The starting design is a 91-residue helical minibinder directed at an ArnR1-like winged helix-turn-helix domain-containing protein from the TACK group.

Target sequence: MINRICLPSDINLDGENMKCGITKYFALRALRNFEGGLREDAKRIIQQELERVGLIRKEESINGILHRMKEEGLVDPIYRLTDKGRALLEILPKRVSSLSIARANQRGKIVWVRTDIEEIE

Starting design: MDKIDALLEKLNQLSEEADEKGEYDPESIEADLREVLKGFTKEEALEQLEEMKVNLEEFLEENPEVKKNPDQAINYEANEEAIKEIEKIAQ

Co-folded model of the target and the binder:
Amino acid sequence: MINRICLPSDINLDGENMKCGITKYFALRALRNFEGGLREDAKRIIQQELERVGLIRKEESINGILHRMKEEGLVDPIYRLTDKGRALLEILPKRVSSLSIARANQRGKIVWVRTDIEEIE
Amino acid sequence: MDKIDALLEKLNQLSEEADEKGEYDPESIEADLREVLKGFTKEEALEQLEEMKVNLEEFLEENPEVKKNPDQAINYEANEEAIKEIEKIAQ
Repeated sequence: MINRICLPSDINLDGENMKCGITKYFALRALRNFEGGLREDAKRIIQQELERVGLIRKEESINGILHRMKEEGLVDPIYRLTDKGRALLEILPKRVSSLSIARANQRGKIVWVRTDIEEIE
Repeated sequence: MDKIDALLEKLNQLSEEADEKGEYDPESIEADLREVLKGFTKEEALEQLEEMKVNLEEFLEENPEVKKNPDQAINYEANEEAIKEIEKIAQ
């Protein structure tokens, strides 16, 4: 039986308070073994990871996450995780089991859906 | 019905009602959430609270206009109120 595992809302990394939403979390996971490349290569790997866990995100949202990750020093110019990015990933849960996801419907209103994540290990 | 599914359906119901009425009532939200959360332990309720907080932050990040658009703001604000009420109930 897999225990429910959630992302923390408050993160302190070496004295810095940080936010790590669901998309950034999976972006960090997606890039953990990425050896560098173009922005489009990094986006494709992130999109593949999101699709694997049943999450749908806008392209501009992924672009924004990558931009912020560069600004925060989590990735280098060729989108490899920095030591800081890897340190953040290390203190985050290694897996999540099921997510309650807020999505925008066609009118921009919040709809909560449950997405099961099958992470067999 | 799974209790987590019931919570999500209640959240959707509350935000839809707020949207339809153009307003929300914190006392009504608290009463409904207190009922649906009866099946949760304190730890389970706090777990959902953390997950909801992360999701709403990401939602606002993806939809920055939501607080400025009156057509969308009430729906979002009802969800913020729900988080406040869950936090109070889980104390």

Binder helix 1 lies along the target strand running from V111 to R114, with binder L8, L11 and N12 meeting target W112. Helix 3 of the binder reaches from target L99 and S100 across to a polar patch around T23, R57 and S61. Helix 4 and the loop before it cover target R107 to I110. All structures and binding effects described here come from computational prediction, not from experiment.

Each step makes one or more substitutions in the parent sequence, meaning the best design up to that point. Substitutions always refer to binder residues.

## Step 1: Q72->D

Q72->D is expected to leave affinity about the same. Binder Q72, in a loop, hydrogen bonds to the backbone of target R107 and touches G108. Aspartate gives up those contacts and rests against R107, where its negative charge may compensate. The parent sequence keeps Q72.

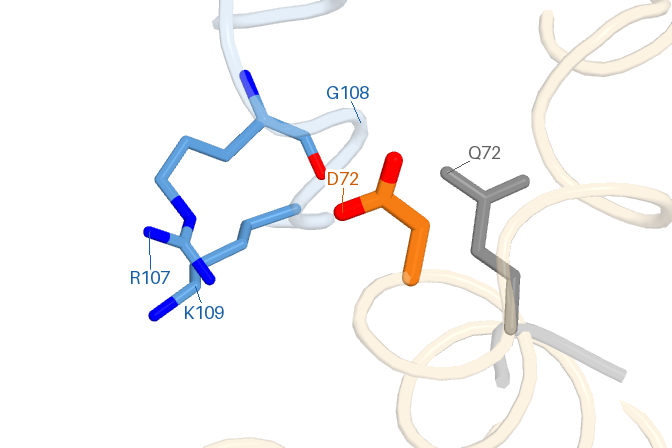
Q72->D beside target R107, G108 and K109, with the old side chain in gray, the new one in orange and target residues in blue. Throughout, dashed lines are the polar contacts of just the one model drawn; the discussion ignores those that don't recur across predictions.

## Step 2: F59->L + E62->A

With F59->L + E62->A, the design is expected to be a weaker binder. On helix 3, F59 covers target A102, R103, A104 and I110, while E62 forms a salt bridge with target R57 and a hydrogen bond with S61. The pair shrinks a hydrophobic contact and removes a charge, and the variant cannot be placed reliably. Either substitution could be responsible, and neither is kept.

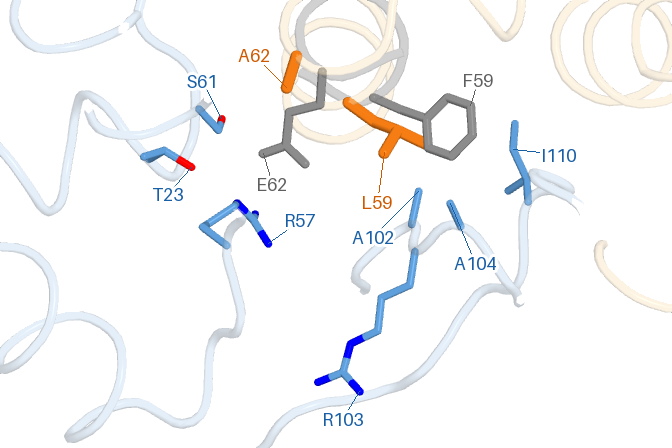
F59->L + E62->A overlaid on the parent's pose, near target T23, R57, S61, A102 to A104 and I110.

## Step 3: I4->V

I4->V brings no appreciable predicted change. Binder I4, early in helix 1, leans against target R114, and valine does the same. The extra carbon of isoleucine appears dispensable, but with nothing gained, I4 stays.

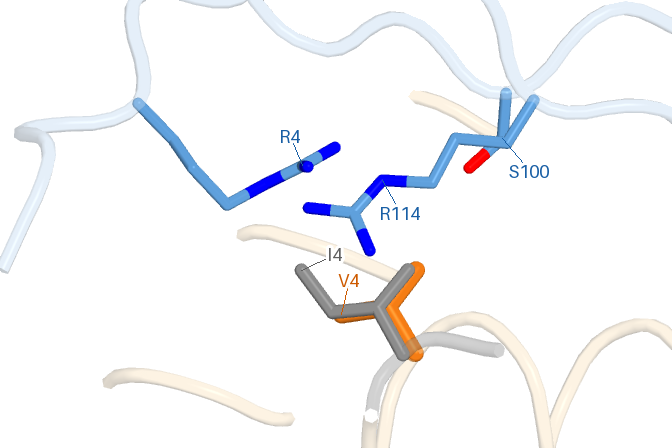
I4->V with target R4, S100 and R114.

## Step 4: N55->F

N55->F is predicted to destabilize the complex. Binder N55 on helix 3 hydrogen bonds to the backbone of target S100 while fitting against I101 and W112. Phenylalanine leaves the binding mode uncertain. Although the neighbors are hydrophobic, the ring is probably too bulky, and it cannot replace the amide's bond to the backbone. N55 is retained.

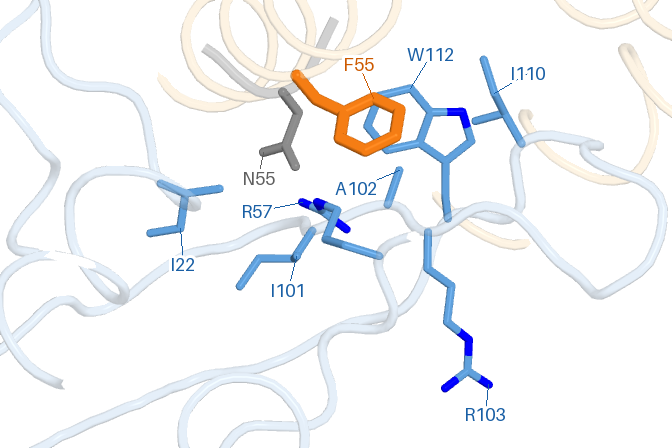
N55->F among target I22, R57, I101 to R103, I110 and W112.

## Step 5: V54->T

For V54->T, predicted affinity is essentially level with the parent sequence. Valine on helix 3 touches target G21, whereas threonine touches the adjacent I22. The two side chains share a branched shape, which may matter more here than polarity. V54 remains.

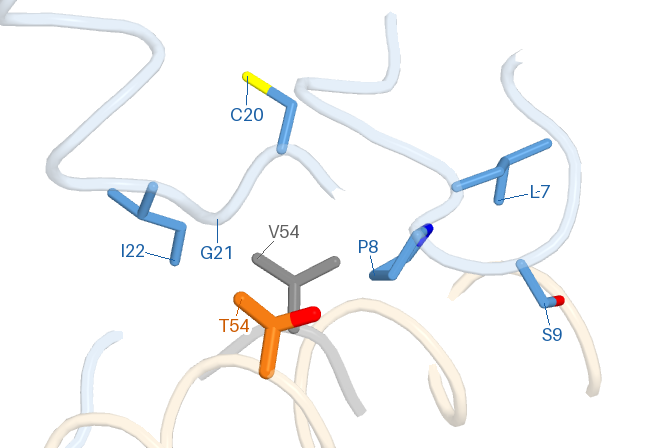
V54->T near target L7 to S9 and C20 to I22.

## Step 6: E58->Q

E58->Q is expected to reduce affinity. Binder E58 on helix 3 lies against target I22 and T23, hydrogen bonds to both the backbone and side chain of T23, and forms a salt bridge with R57. Glutamine has nearly the same shape but no charge, and the variant has no dependable placement. This points to the carboxylate as the important feature, and E58 is kept.

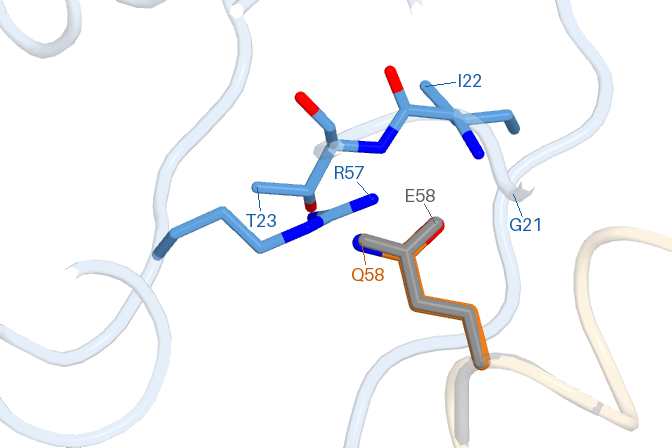
E58->Q superimposed on the parent's pose, with target G21, I22, T23 and R57.

## Step 7: I4->D

I4->D produces a large predicted loss. The isoleucine contact with target R114 gives way to a complex whose arrangement is unresolved. An acid might seem a good partner for arginine, but binder D2 and D5 already pair with R114. Since valine is tolerated, position 4 probably needs a nonpolar side chain, and another acid may crowd the existing charges. The substitution is dropped.

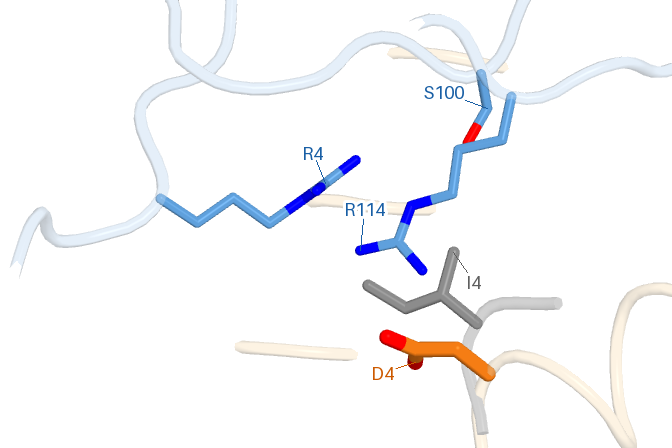
I4->D laid over the parent's pose, next to target R4, S100 and R114.

## Step 8: N12->E

The N12->E variant is expected to be a weaker binder. On helix 1, N12 sits against target V111 and W112 and hydrogen bonds to the W112 backbone. With glutamate, the prediction settles on no clear fit. A longer, charged side chain that cannot donate a hydrogen bond is likely a poor match for this strand edge, so N12 stays.

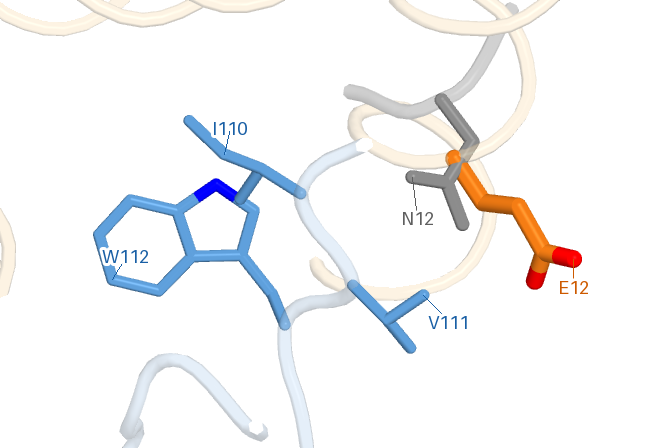
N12->E alongside target I110, V111 and W112.

## Step 9: E58->L

A predicted loss follows from E58->L. Leucine touches only target G21, giving up glutamate's hydrogen bonds to T23 and its salt bridge with R57. Together with the glutamine result, this suggests that neither a neutral polar group nor a hydrophobic one can stand in for the acid. The parent sequence is unchanged.

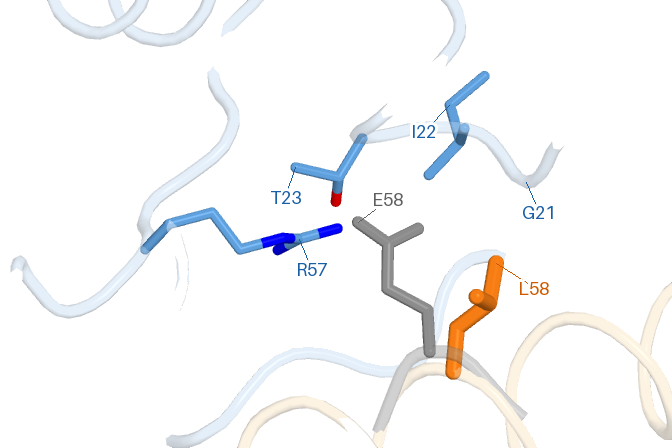
E58->L with target G21, I22, T23 and R57.

## Step 10: E51->R

E51->R is expected to lower affinity. Binder E51 on helix 3 forms a salt bridge with target R4 and contacts C6 and L99. Arginine leaves the binder without a well-defined position. It plausibly brings a long, positive side chain too close to target R4 and suits the nonpolar neighbors poorly. It is not carried forward.

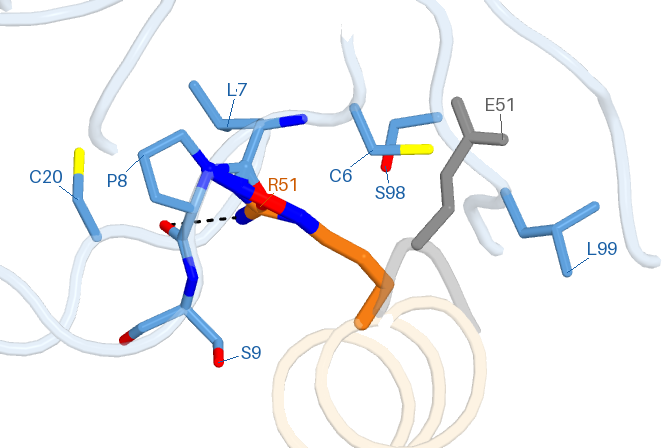
E51->R near target C6 to S9, C20, S98 and L99.

## Step 11: L8->V

L8->V is predicted to be roughly neutral. Leucine on helix 1 contacts target S100 and W112 to R114. Valine keeps W112 and V113 and picks up L99. Nearby, binder N55 loses contact with target I101 and W112 but gains hydrogen bonds to the backbone of I22 and L99. The interface seems able to adjust to a smaller hydrophobic residue, though L8 is retained.

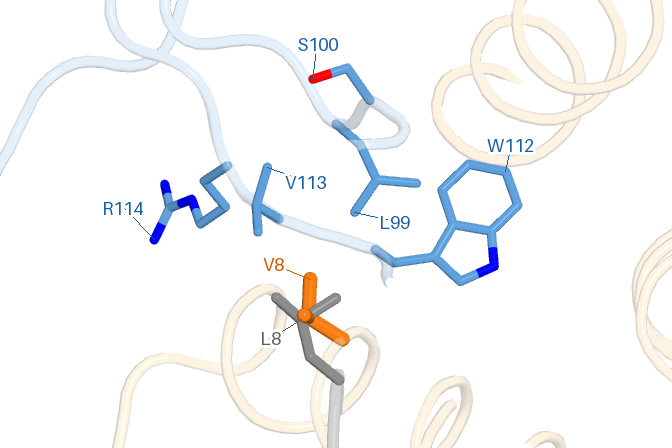
L8->V with target L99, S100 and W112 to R114.

## Step 12: L56->M + E62->R

Together, L56->M + E62->R are predicted to destabilize the complex. On helix 3, L56 touches target W112 and E62 pairs with target R57. The variant's docking is uncertain. Repulsion between the new arginine and R57 is a reasonable explanation, but methionine may also disturb the fit at W112, and the effects cannot be separated. Both are discarded.

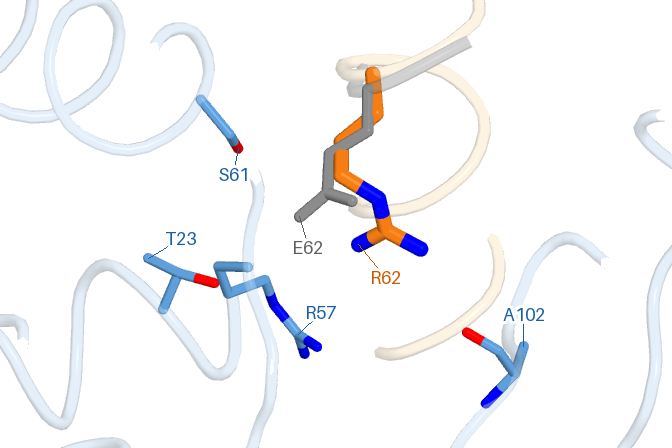
E62->R overlaid on the parent's pose, with target T23, R57, S61 and A102.

## Step 13: E51->I

E51->I is expected to enhance affinity. The salt bridge to target R4 and the contacts with C6 and L99 go, and isoleucine settles against S100. Elsewhere, binder N55 gains contact with target A102, D5 with R114, and E62 hydrogen bonds to the backbone of target K58. A compact, uncharged side chain may seat helix 3 better than either glutamate or arginine. This variant becomes the parent sequence.

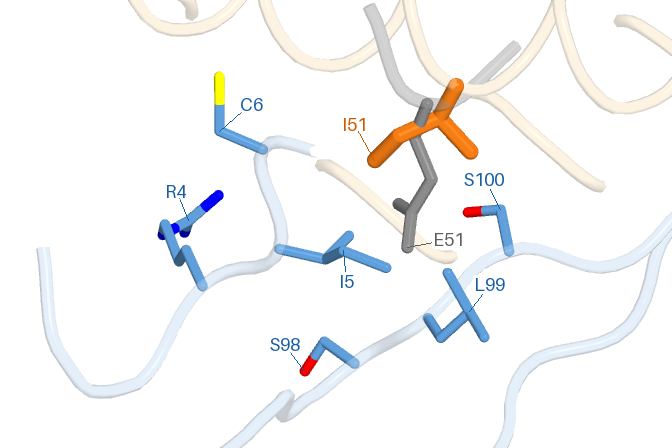
E51->I near target R4 to C6 and S98 to S100.

## Step 14: F59->N

F59->N is expected to make a much weaker binder. In the current parent sequence, F59 lies across target R103, A104 and I110, and with asparagine no trustworthy binding arrangement emerges. A small polar amide probably cannot cover this largely nonpolar surface. The result would also fit leucine contributing to the loss in step 2. F59 stays.

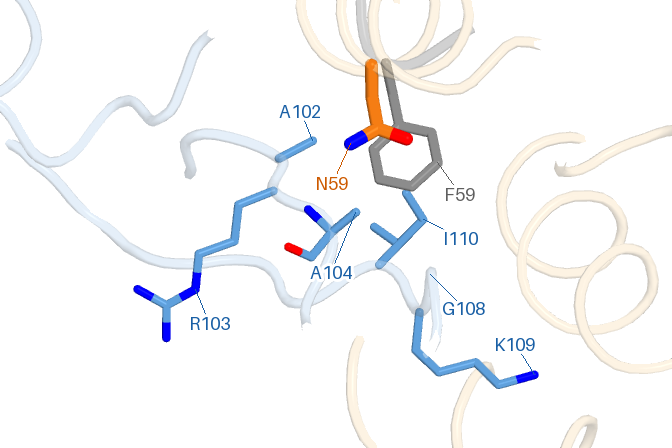
F59->N with target A102 to A104 and G108 to I110.

## Step 15: Q72->G

Q72->G gives a predicted loss. Glutamine's hydrogen bond to the target R107 backbone and its contact with G108 disappear, and glycine only grazes K109. New contacts elsewhere, including a salt bridge from binder D19 to target R107, do not make up the difference. Unlike aspartate, glycine offers no side chain to this target loop and may loosen the binder's own. Q72 is kept.

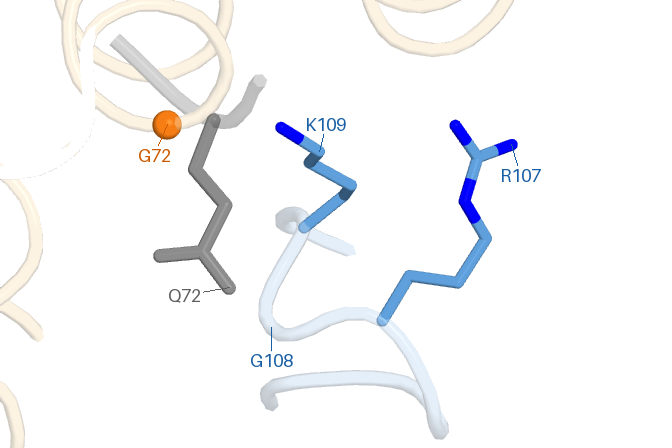
Q72->G beside target R107, G108 and K109.

## Step 16: E62->D

E62->D yields a large predicted gain. Aspartate keeps the same contacts that glutamate makes in the parent sequence, lying against target R57 and K58 and hydrogen bonding to S61 and the K58 backbone. The one addition is a hydrogen bond from neighboring binder N63 to target K58. The shorter acid may let the end of helix 3 sit more snugly, although the contacts alone do not explain so large an effect. D62 joins I51 in the parent sequence.

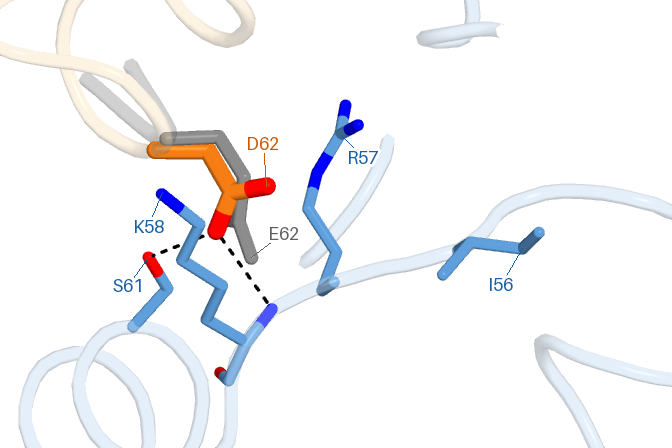
E62->D with target I56, R57, K58 and S61.

## Step 17: Y76->R

Y76->R is predicted to destabilize the complex substantially. Tyrosine on helix 4 rests against target I110, which arginine hardly reaches. The binder shifts on the target, and hydrogen bonds from binder N55 to the target A102 backbone and from E50 to target S9 are lost. The ring may help hold the binder in position in a way that a flexible, charged chain cannot. Y76 remains.

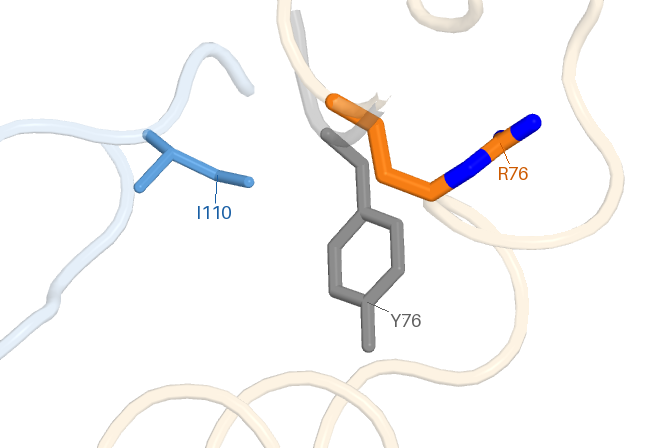
Y76->R next to target I110.

## Step 18: N63->Y + A73->R

The design with N63->Y + A73->R is expected to be a stronger binder. In the loop after helix 3, tyrosine trades asparagine's hydrogen bond to target K58 for broader contact with K58, A104 and G108. Position 73 on helix 4 makes no persistent target contact as either residue. Binder E61 gains salt bridges with target R57 and R68, while Y76 loses its contact with target I110. The new ring is a plausible source of the gain, but neither substitution is tested alone. Both are carried forward.

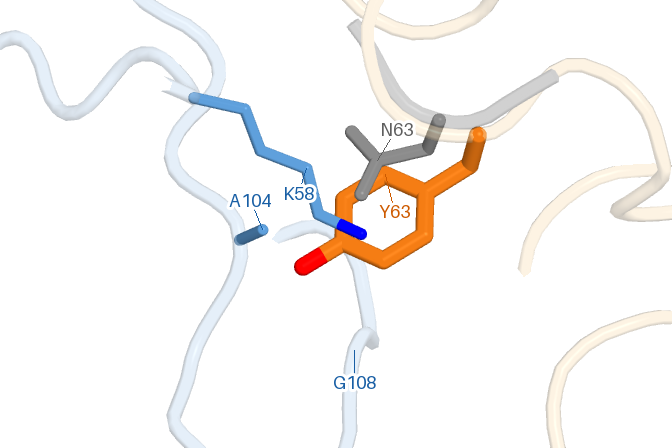
N63->Y with target K58, A104 and G108.

## Step 19: Q72->K

Q72->K is expected to reduce affinity sharply. Glutamine now hydrogen bonds to the backbone of target G108. Lysine still touches G108 but loses that bond, and binder Y63 no longer reaches G108 either. A positive charge between target R107 and K109 is probably unfavorable, consistent with the tolerance for aspartate in an earlier parent. Q72 is retained.

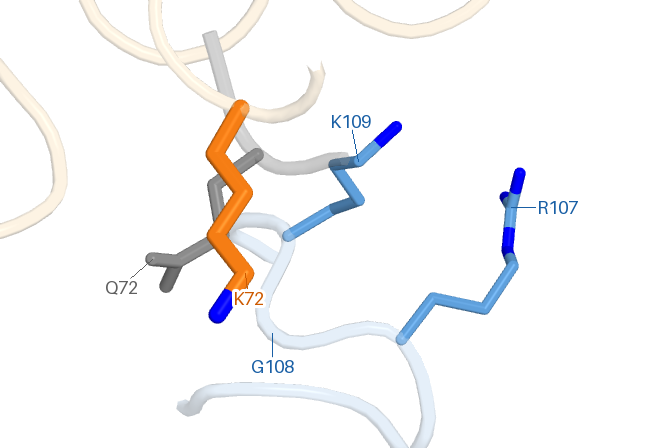
Q72->K beside target R107, G108 and K109.

## What the predictions favor

The best design is the one from step 18. It carries E51->I + E62->D + N63->Y + A73->R and is expected to be a much stronger binder than the starting design, with a confidently modelled interface.

Final sequence: MDKIDALLEKLNQLSEEADEKGEYDPESIEADLREVLKGFTKEEALEQLEIMKVNLEEFLEDYPEVKKNPDQRINYEANEEAIKEIEKIAQ

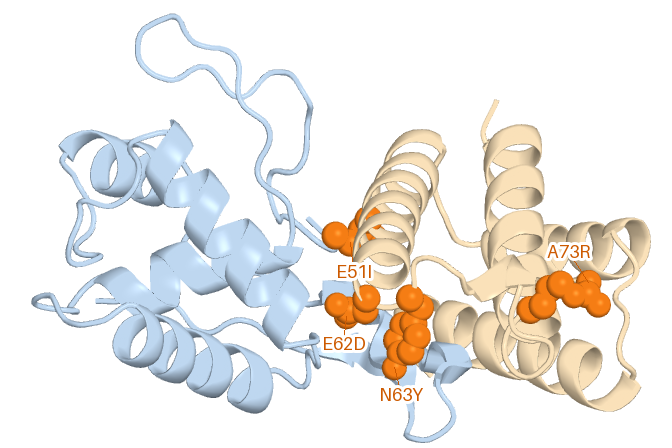
The whole final complex, with the target in pale blue, the binder in pale orange and side chains that differ from the start as orange spheres.

Along the target's strands, the predictions favor nonpolar contact combined with small amides that bond to the backbone. Binder L8, L11 and M52 gather around target W112, while N12 and N55 hydrogen bond to the strand edges. Position 59 favors its aromatic ring over target A104 and I110, and position 51 does best with isoleucine, which lies against L99 and S100 in the final model. Tyrosine is preferred to arginine at 76, even though its direct contact is absent at the end. Valine is tolerated at 4 and 8, as is threonine at 54.

At the polar patch around target T23, R57, K58 and S61, the predictions favor acids: glutamate at 58 and the shorter aspartate at 62, supported by E61. Tyrosine at 63 extends the interface toward target G108, though its predicted benefit is established only together with R73. Position 72 accepts glutamine or aspartate.

The changes to avoid are positive charge at 51 or 72, glycine at 72, loss of the acid at 58, a small polar residue at 59, and a bulky ring at 55. Acids are not welcome everywhere on this basic surface, as aspartate at 4 and glutamate at 12 both bring predicted losses.